Mutations in an antibody Fv modelled against pyrimidine/purine nucleoside phosphorylase

The target is pyrimidine/purine nucleoside phosphorylase from Betaproteobacteria: MSITEKIDGIAVATKANVYFDGKCVSHGIQFADGTKKSVGVILPATLTFNTGAPEVMEGVAGSCRVRLKGPDGEPGEWKTYGAGQSFDVPGNSSFDIEVSGEPYHYICHFG

The starting Fv, with VH and VL each numbered sequentially, is: VH: QVQLKESGPGLVAPSQSLSITCTVSGFSLTQWPVHWVRQPPGKGLEWLGVIDYNGDARYNSALMSRLSINRDNSKSQVFLKLNSLQTDDTAIYYCARQWGHHPEGYDYWGQGTLVTVSA VL: DIQMTQSPASLSASVGETVTITCRASENIYDYLAWYQHKQGKSPQLLVYNAKNLLEGVPSRFSGSGSGTQFSLKINSLQPEDFGSYYCQHNDPYRQTFGGGTKLEIK

Predicted complex (target, then binder):
Amino acid sequence: MSITEKIDGIAVATKANVYFDGKCVSHGIQFADGTKKSVGVILPATLTFNTGAPEVMEGVAGSCRVRLKGPDGEPGEWKTYGAGQSFDVPGNSSFDIEVSGEPYHYICHFG
Amino acid sequence: QVQLKESGPGLVAPSQSLSITCTVSGFSLTQWPVHWVRQPPGKGLEWLGVIDYNGDARYNSALMSRLSINRDNSKSQVFLKLNSLQTDDTAIYYCARQWGHHPEGYDYWGQGTLVTVSA
Amino acid sequence: DIQMTQSPASLSASVGETVTITCRASENIYDYLAWYQHKQGKSPQLLVYNAKNLLEGVPSRFSGSGSGTQFSLKINSLQPEDFGSYYCQHNDPYRQTFGGGTKLEIK
């Protein structure tokens, strides 16, 4: 299990995505082959994100608790994820993420 | 249930301003960007602009000097304003919800409202 | 700005036929392309995102293909409900451009 510390050879969108009054900040990134991802940080908070296409959240630093929405719309159980761990989010869905103490840093893979 | 509905003036005179309200339900404007698209009679779709989950707007460059998009989160409304109307601004105007965080398409659209610009 | 050239502008076909609509971008847009169906008197409906992925609920007779500057929407075994207009759209964080549309009419 390794932690991604840097990504080479990408274009980065210099304007950040700022969510929830600054509690989550990310930058879109694009690889030479057109693959798009984002790199971001979530400060201590409990937030709800909604998905279009499916996503994979890869932890870089810090930790979080996550609960996914089930097919019936009811929240699932909280699970903890830290640096080097990933979690999948289904498309057309949502998840709650809780960050306590230290910021949670991540790479979002989507599409 | 996700719904969007446009409400506009119908008929407006040239040189005046157009104001259209998009009322949404079933989702929060702070979590879903809303786009505006128009279709002039007999022509194709034209993207006008977007308001993101922060309330920041971005516009079609050809129209940005005349166009503004604002919202009121407490009323679940997005507002389109187009100034200095010309007859070629006649179109059906739509609001549409962005599918997901990233601009992959619009999954729900309003029914559209026809605005005619005529003397 | 990105120019999206869609062809043909109109197309006549019979139920049961297979048709292909194309869209060309003026520069490399990778797979940042969506397809919409727009029936007269109704709102547009998203069919395909990221060039190739069907939205849930879209019939499997629709398929999207292409990358870079050349893209296609293929409709196998046309059904009566498939007649209407189709639009491609380039969609990324900075630019949104629709193609000129293709009107698909019953022969």

All structures here are computed rather than measured, so every effect on binding is a prediction.

1. What does VL Y94L, in CDR-L3, do to the starting design? It is predicted to be tolerated, with no real gain or loss. The tyrosine only grazes target A13 and T14, and the leucine keeps no lasting contact, so there is probably little to lose here. A hydrogen bond appears between VH H102 and target E55 without changing the overall result. The starting design remains the running best.

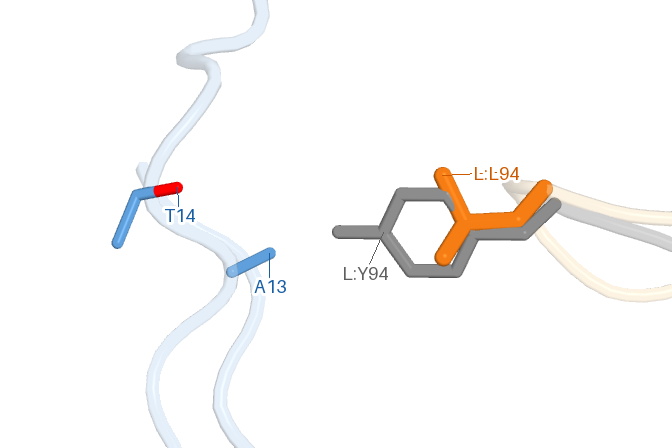
VL Y94L is shown beside target A13 and T14, with the old side chain in gray, the new one in orange and the target residues in blue. Throughout, dashed lines are the polar contacts of just the one model drawn; the description keeps to bonds found in a majority of the models.

2. How does the design fare with VH W99N, in CDR-H3? It is expected to be a weaker binder. The tryptophan lies against target G52 and A53 and hydrogen bonds to target N92. With asparagine, no reliable bound arrangement emerges, so the new contacts are unknown. A broad ring plausibly covers these small loop residues in a way that a short amide cannot, and the tryptophan stays.

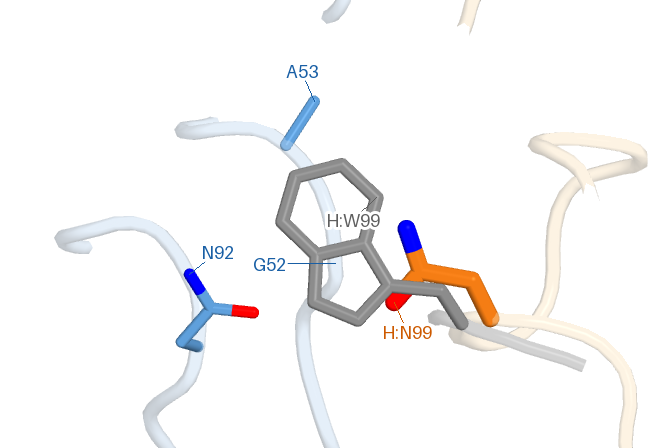
VH W99N is shown with target G52, A53 and N92.

3. What about VH G100S, one position along the same loop? This mutation is expected to hurt. The glycine sits just within reach of target N50, T51 and G52, whereas the serine holds no consistent contact. Elsewhere, VH R58 comes close to target K15, bringing two positive charges together. The loop may need glycine's small size or backbone freedom to seat properly, and the serine is not kept.

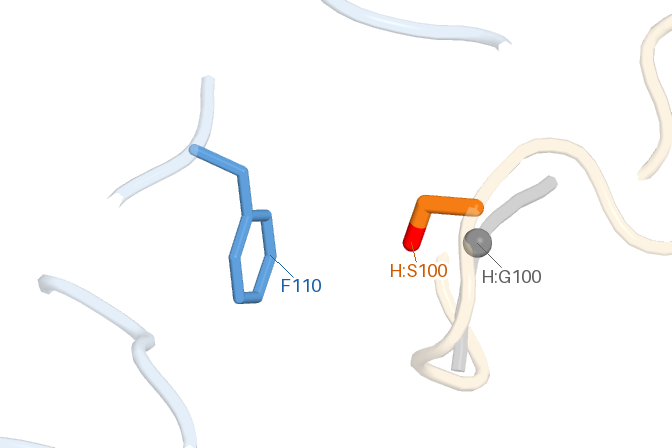
VH G100S is shown near target F110, with the old binder superimposed on the new pose.

4. What follows from VH Y53F, which removes a hydroxyl in CDR-H2? Predicted binding is essentially unchanged. The tyrosine rests against target Y19, and the phenylalanine preserves that contact while also meeting target N17. This suggests that the hydroxyl contributes little and that the ring does the packing. With no advantage from the exchange, the starting design is still the running best.

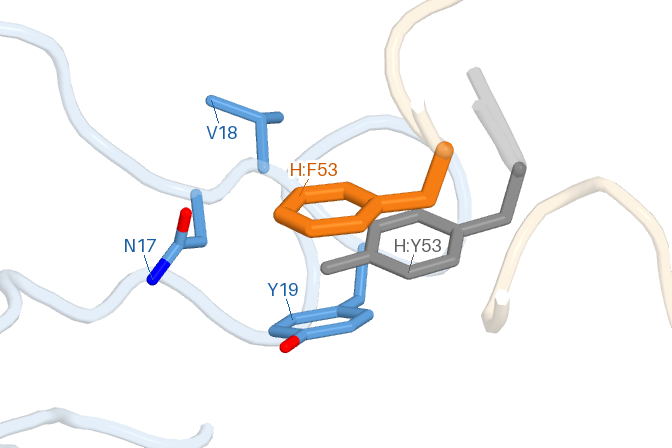
VH Y53F appears alongside target N17, V18 and Y19.

5. How does the interface respond to VH E104K, a charge reversal in CDR-H3? The modelled interface deteriorates sharply. The glutamate hydrogen bonds to the backbone of target A53, while the lysine design cannot be placed on the target with confidence. A carboxylate can accept a hydrogen bond from a backbone amide and lysine's side chain cannot, which may explain part of the loss. The glutamate is retained.

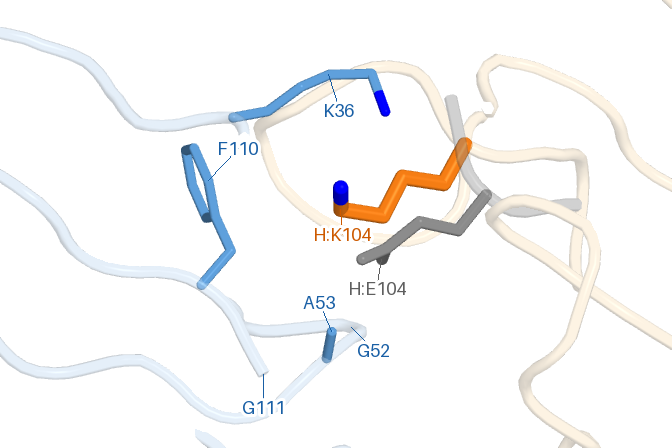
VH E104K is shown among target K36, G52, A53, F110 and G111.

6. What is the effect of VH H101R, also in CDR-H3? It is predicted to be advantageous. The histidine hydrogen bonds to the backbone of target N50, whereas the arginine lies against target Y19 and forms a salt bridge with target E55. VH E104 also gains packing against target A53. Arginine's length and positive charge probably let it pair with an acidic group that the histidine leaves unused. This design becomes the running best.

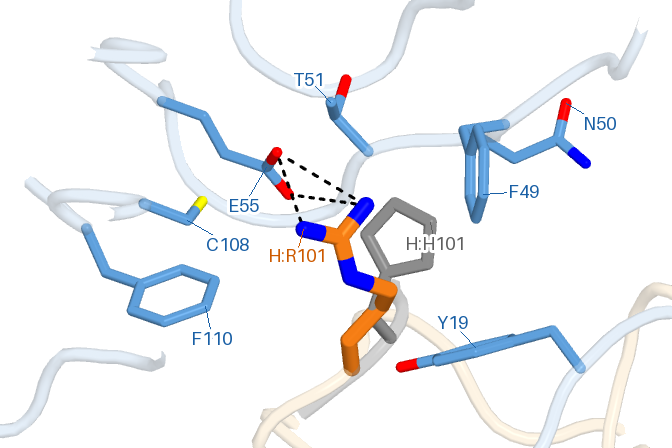
VH H101R is shown with nearby target residues, including Y19, F49, N50 and E55.

7. With VH H101R carried forward, what does VL Y94D do in CDR-L3? The modelled interface is about as good as before. In the running best the tyrosine leans on target A13, and the aspartate makes no persistent contact. Both a hydrophobic and an acidic replacement have now made little difference, which suggests that this position carries little of the interface. The mutation is not adopted.

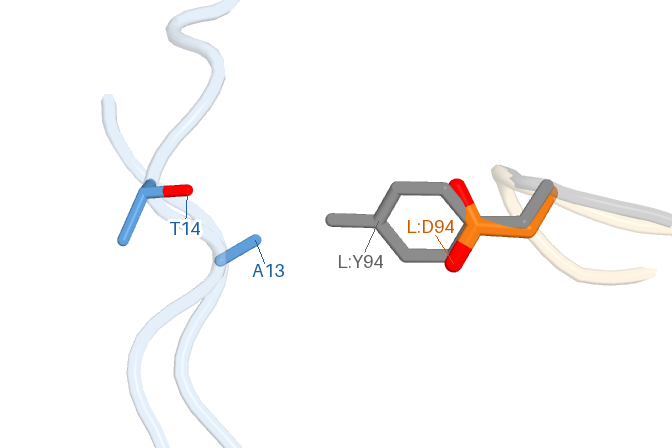
VL Y94D appears next to target A13 and T14.

8. What comes of introducing VH P103D into CDR-H3? The mutation is expected to help. The proline has no stable contact with the target, and the aspartate only brushes target K36. Meanwhile VH H102 gains a hydrogen bond to target E55, and VH Q31 loses one to the backbone of target T48. Attraction to the lysine or a less constrained loop could contribute, but the contacts do not clearly explain the gain. The running best now carries VH H101R/P103D.

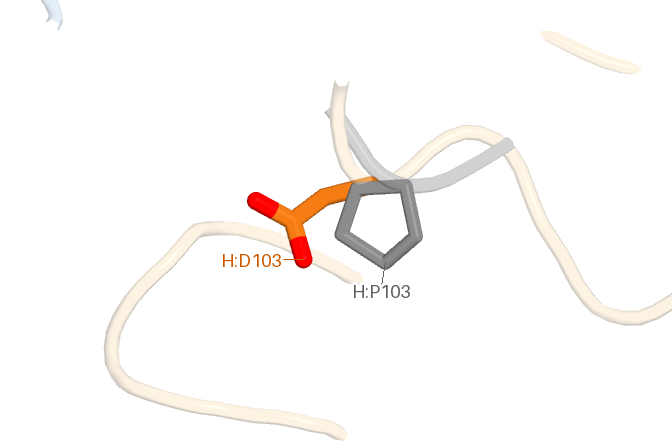
VH P103D is shown with no target residue near enough to be drawn.

9. How does VL Y49L, a framework mutation, affect this design? It is predicted to be severely damaging. The tyrosine presses against target A53, while the leucine scarcely reaches target G52. VH W99 loses its hydrogen bond to target N92, and VH E104 its packing against target A53. New contacts with target K15, a salt bridge from VH D52 and packing from VH D56, do not compensate. The tyrosine may help position CDR-H3 as well as touch the target, and it stays.

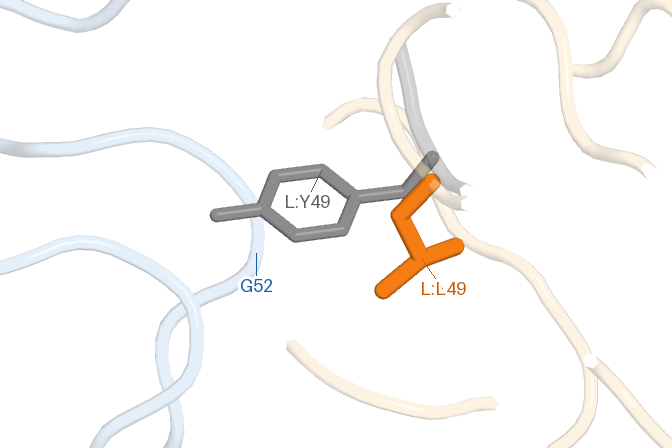
VL Y49L is shown with target G52, the old binder overlaid on the new pose.

10. What happens with VL Y32N, in CDR-L1? The modelled interface deteriorates. The tyrosine packs against target Q30 and K36 and hydrogen bonds to target Q30 and the backbone of target G34. Asparagine hydrogen bonds to target Q30 and K36 but gives up the packing and the backbone bond. VH E104 also trades its hold on target A53 for packing against target F110, and VL E56 gains a hydrogen bond to target N92. Polar contacts alone seem unable to replace the ring, so the running best stands.

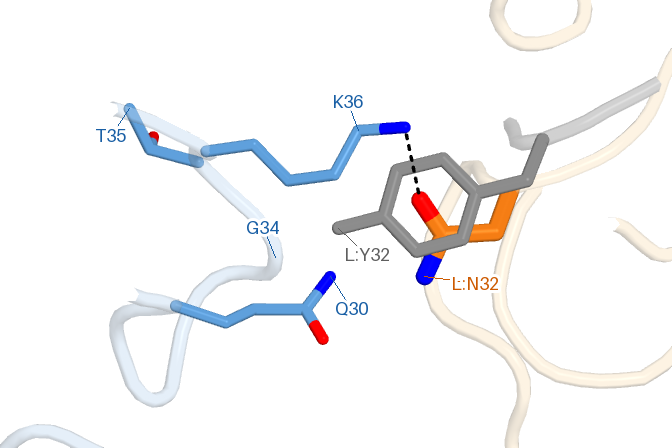
VL Y32N is shown beside target Q30, G34, T35 and K36.

11. How does VH R101K, in CDR-H3, compare with the running best? It is expected to be a much weaker binder. Here the arginine packs against target F49 and forms the salt bridge with target E55. Lysine instead meets target Y19 and hydrogen bonds to the backbone of target N50. The hydrogen bonds from VH H102 to target E55 and from VH E104 to target A53 disappear, as does the packing of VH N54 against target V18, and new contacts from VH Q31 and D56 do not make up for them. Positive charge alone appears insufficient, probably because arginine's reach and flat guanidinium group matter too. Arginine is kept.

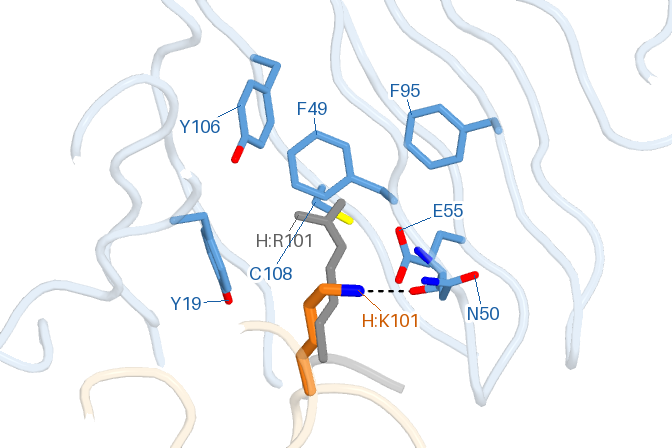
VH R101K is shown among target residues that include Y19, F49, N50 and E55.

12. What does VH D52E, which lengthens an acidic side chain in CDR-H2, do to the design? It is expected to hurt. Aspartate and glutamate each make only glancing contact with target K15, and no other contact changes appreciably. The extra methylene may fit the loop less well, but the contacts leave this result unexplained. The running best keeps its aspartate.

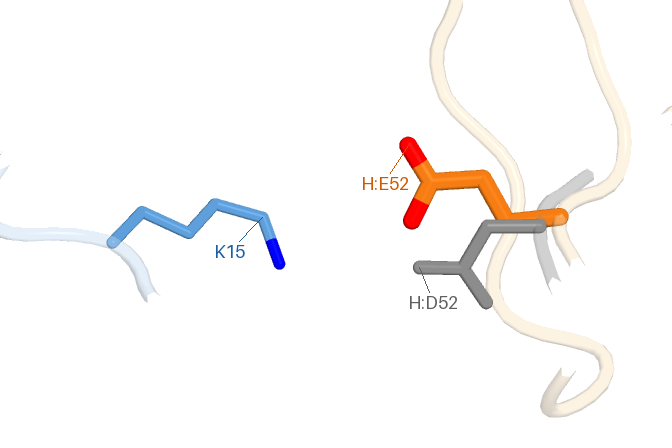
VH D52E appears with target K15.

13. What is the result of VH N54R, in the same loop? The mutation is predicted to be highly damaging. The asparagine sits against target V18 and hydrogen bonds to the backbone of target D21. The arginine design yields no trustworthy pose from which to read contacts. One reasonable inference is that a site suited to a compact, neutral amide cannot accommodate a long, charged side chain. The mutation is dropped.

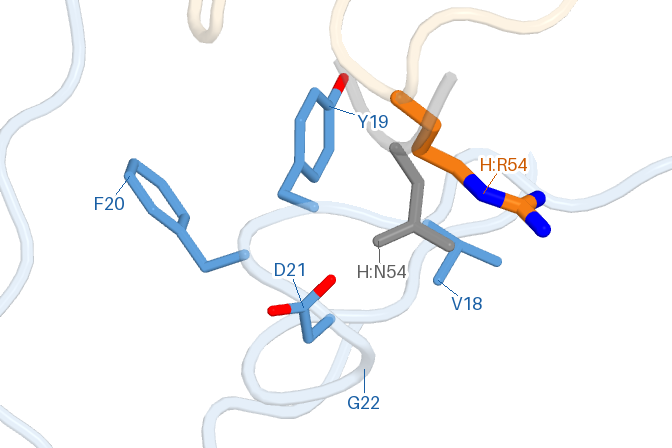
VH N54R is shown along target V18, Y19, F20, D21 and G22.

14. How does CDR-H2 take VH Y53L? This design is expected to be a far weaker binder. The tyrosine's contact with target Y19 gives way to leucine contacts with target F20 and T48, and the Fv shifts on the target. VH Q31 leaves target F20 for target K69 and S94, and VH W32 meets target N92. VH N54 loses its packing against target V18, and VH H102 its hydrogen bond to target E55. The ring may help hold the Fv in register, which a shorter, branched side chain seems unable to do. The running best is unchanged.

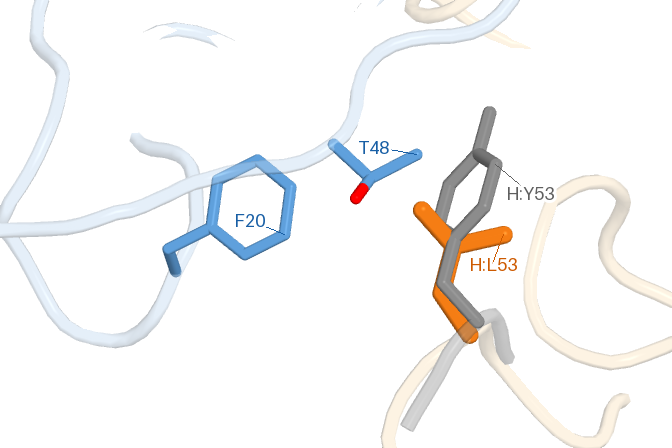
VH Y53L is shown with target F20 and T48, the old binder superimposed on the new pose.

15. What does VH Y53M do at that position? It is predicted to be damaging, though less so than leucine. Methionine keeps the tyrosine's contact with target Y19 and adds target N17. VH D52 gains a salt bridge with target K15, and VH N54 gains hydrogen bonds to the backbone of target A16 and V18. However, VH R101 loses its packing against target F49, and VH H102 and E104 lose their hydrogen bonds to target E55 and A53, respectively. Since phenylalanine touches the same two residues as methionine and is tolerated in the starting design, aromatic shape probably matters more than greasiness alone. The tyrosine stays.

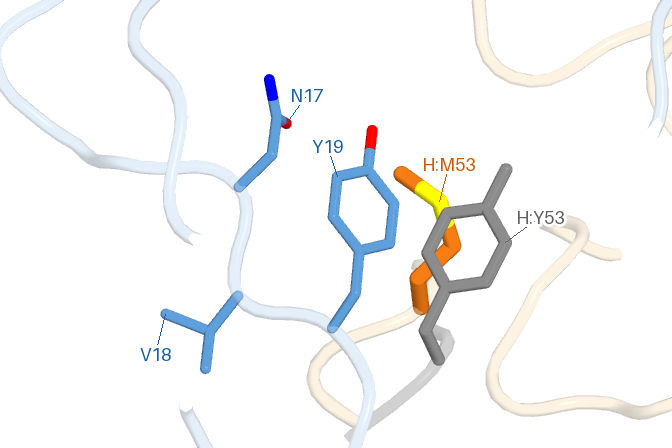
VH Y53M appears beside target N17, V18 and Y19.

The best design overall carries VH H101R/P103D and is expected to be a much stronger binder than the starting Fv, with a confidently modelled interface. Its sequence is: VH: QVQLKESGPGLVAPSQSLSITCTVSGFSLTQWPVHWVRQPPGKGLEWLGVIDYNGDARYNSALMSRLSINRDNSKSQVFLKLNSLQTDDTAIYYCARQWGRHDEGYDYWGQGTLVTVSA VL: DIQMTQSPASLSASVGETVTITCRASENIYDYLAWYQHKQGKSPQLLVYNAKNLLEGVPSRFSGSGSGTQFSLKINSLQPEDFGSYYCQHNDPYRQTFGGGTKLEIK

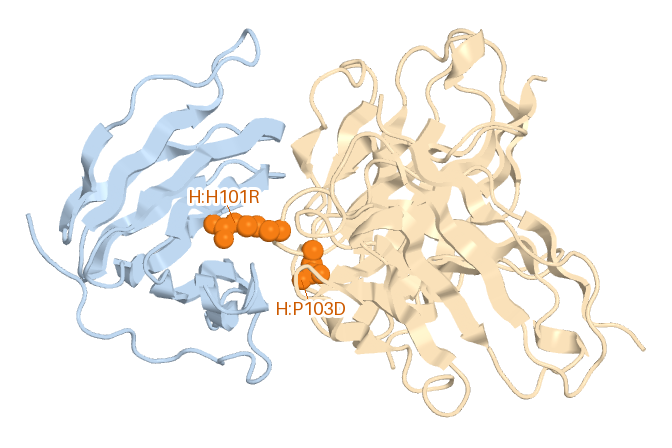
The whole final complex is shown with the target in pale blue, the binder in pale orange and the side chains of VH H101R/P103D as orange spheres.

What, then, does this target want from a binder? The predictions favor an interface centred on CDR-H3, with arginine at VH 101 pairing with target E55 and lying against target F49, and VH H102 hydrogen bonding to the same glutamate. Around these they favor tryptophan at VH 99 by target G52 and N92, glycine at VH 100, and glutamate at VH 104 to bond with the backbone of target A53. Aspartate is preferred to proline at VH 103, for reasons that remain uncertain.

Outside that loop, the predictions favor aromatic rings at VH 53 against target Y19, at VL 32 against target Q30 and K36, and at framework position VL 49 against target A53. They also favor the short polar side chains of VH D52 and N54, while VL 94 accepts quite different residues. The changes to avoid are smaller or aliphatic replacements for those three rings or for VH W99, serine at VH 100, lysine at VH 101 or 104, glutamate at VH 52 and arginine at VH 54. Several designs predicted to be weaker gain contacts while losing others in CDR-H3, so a new contact is best judged together with what it displaces.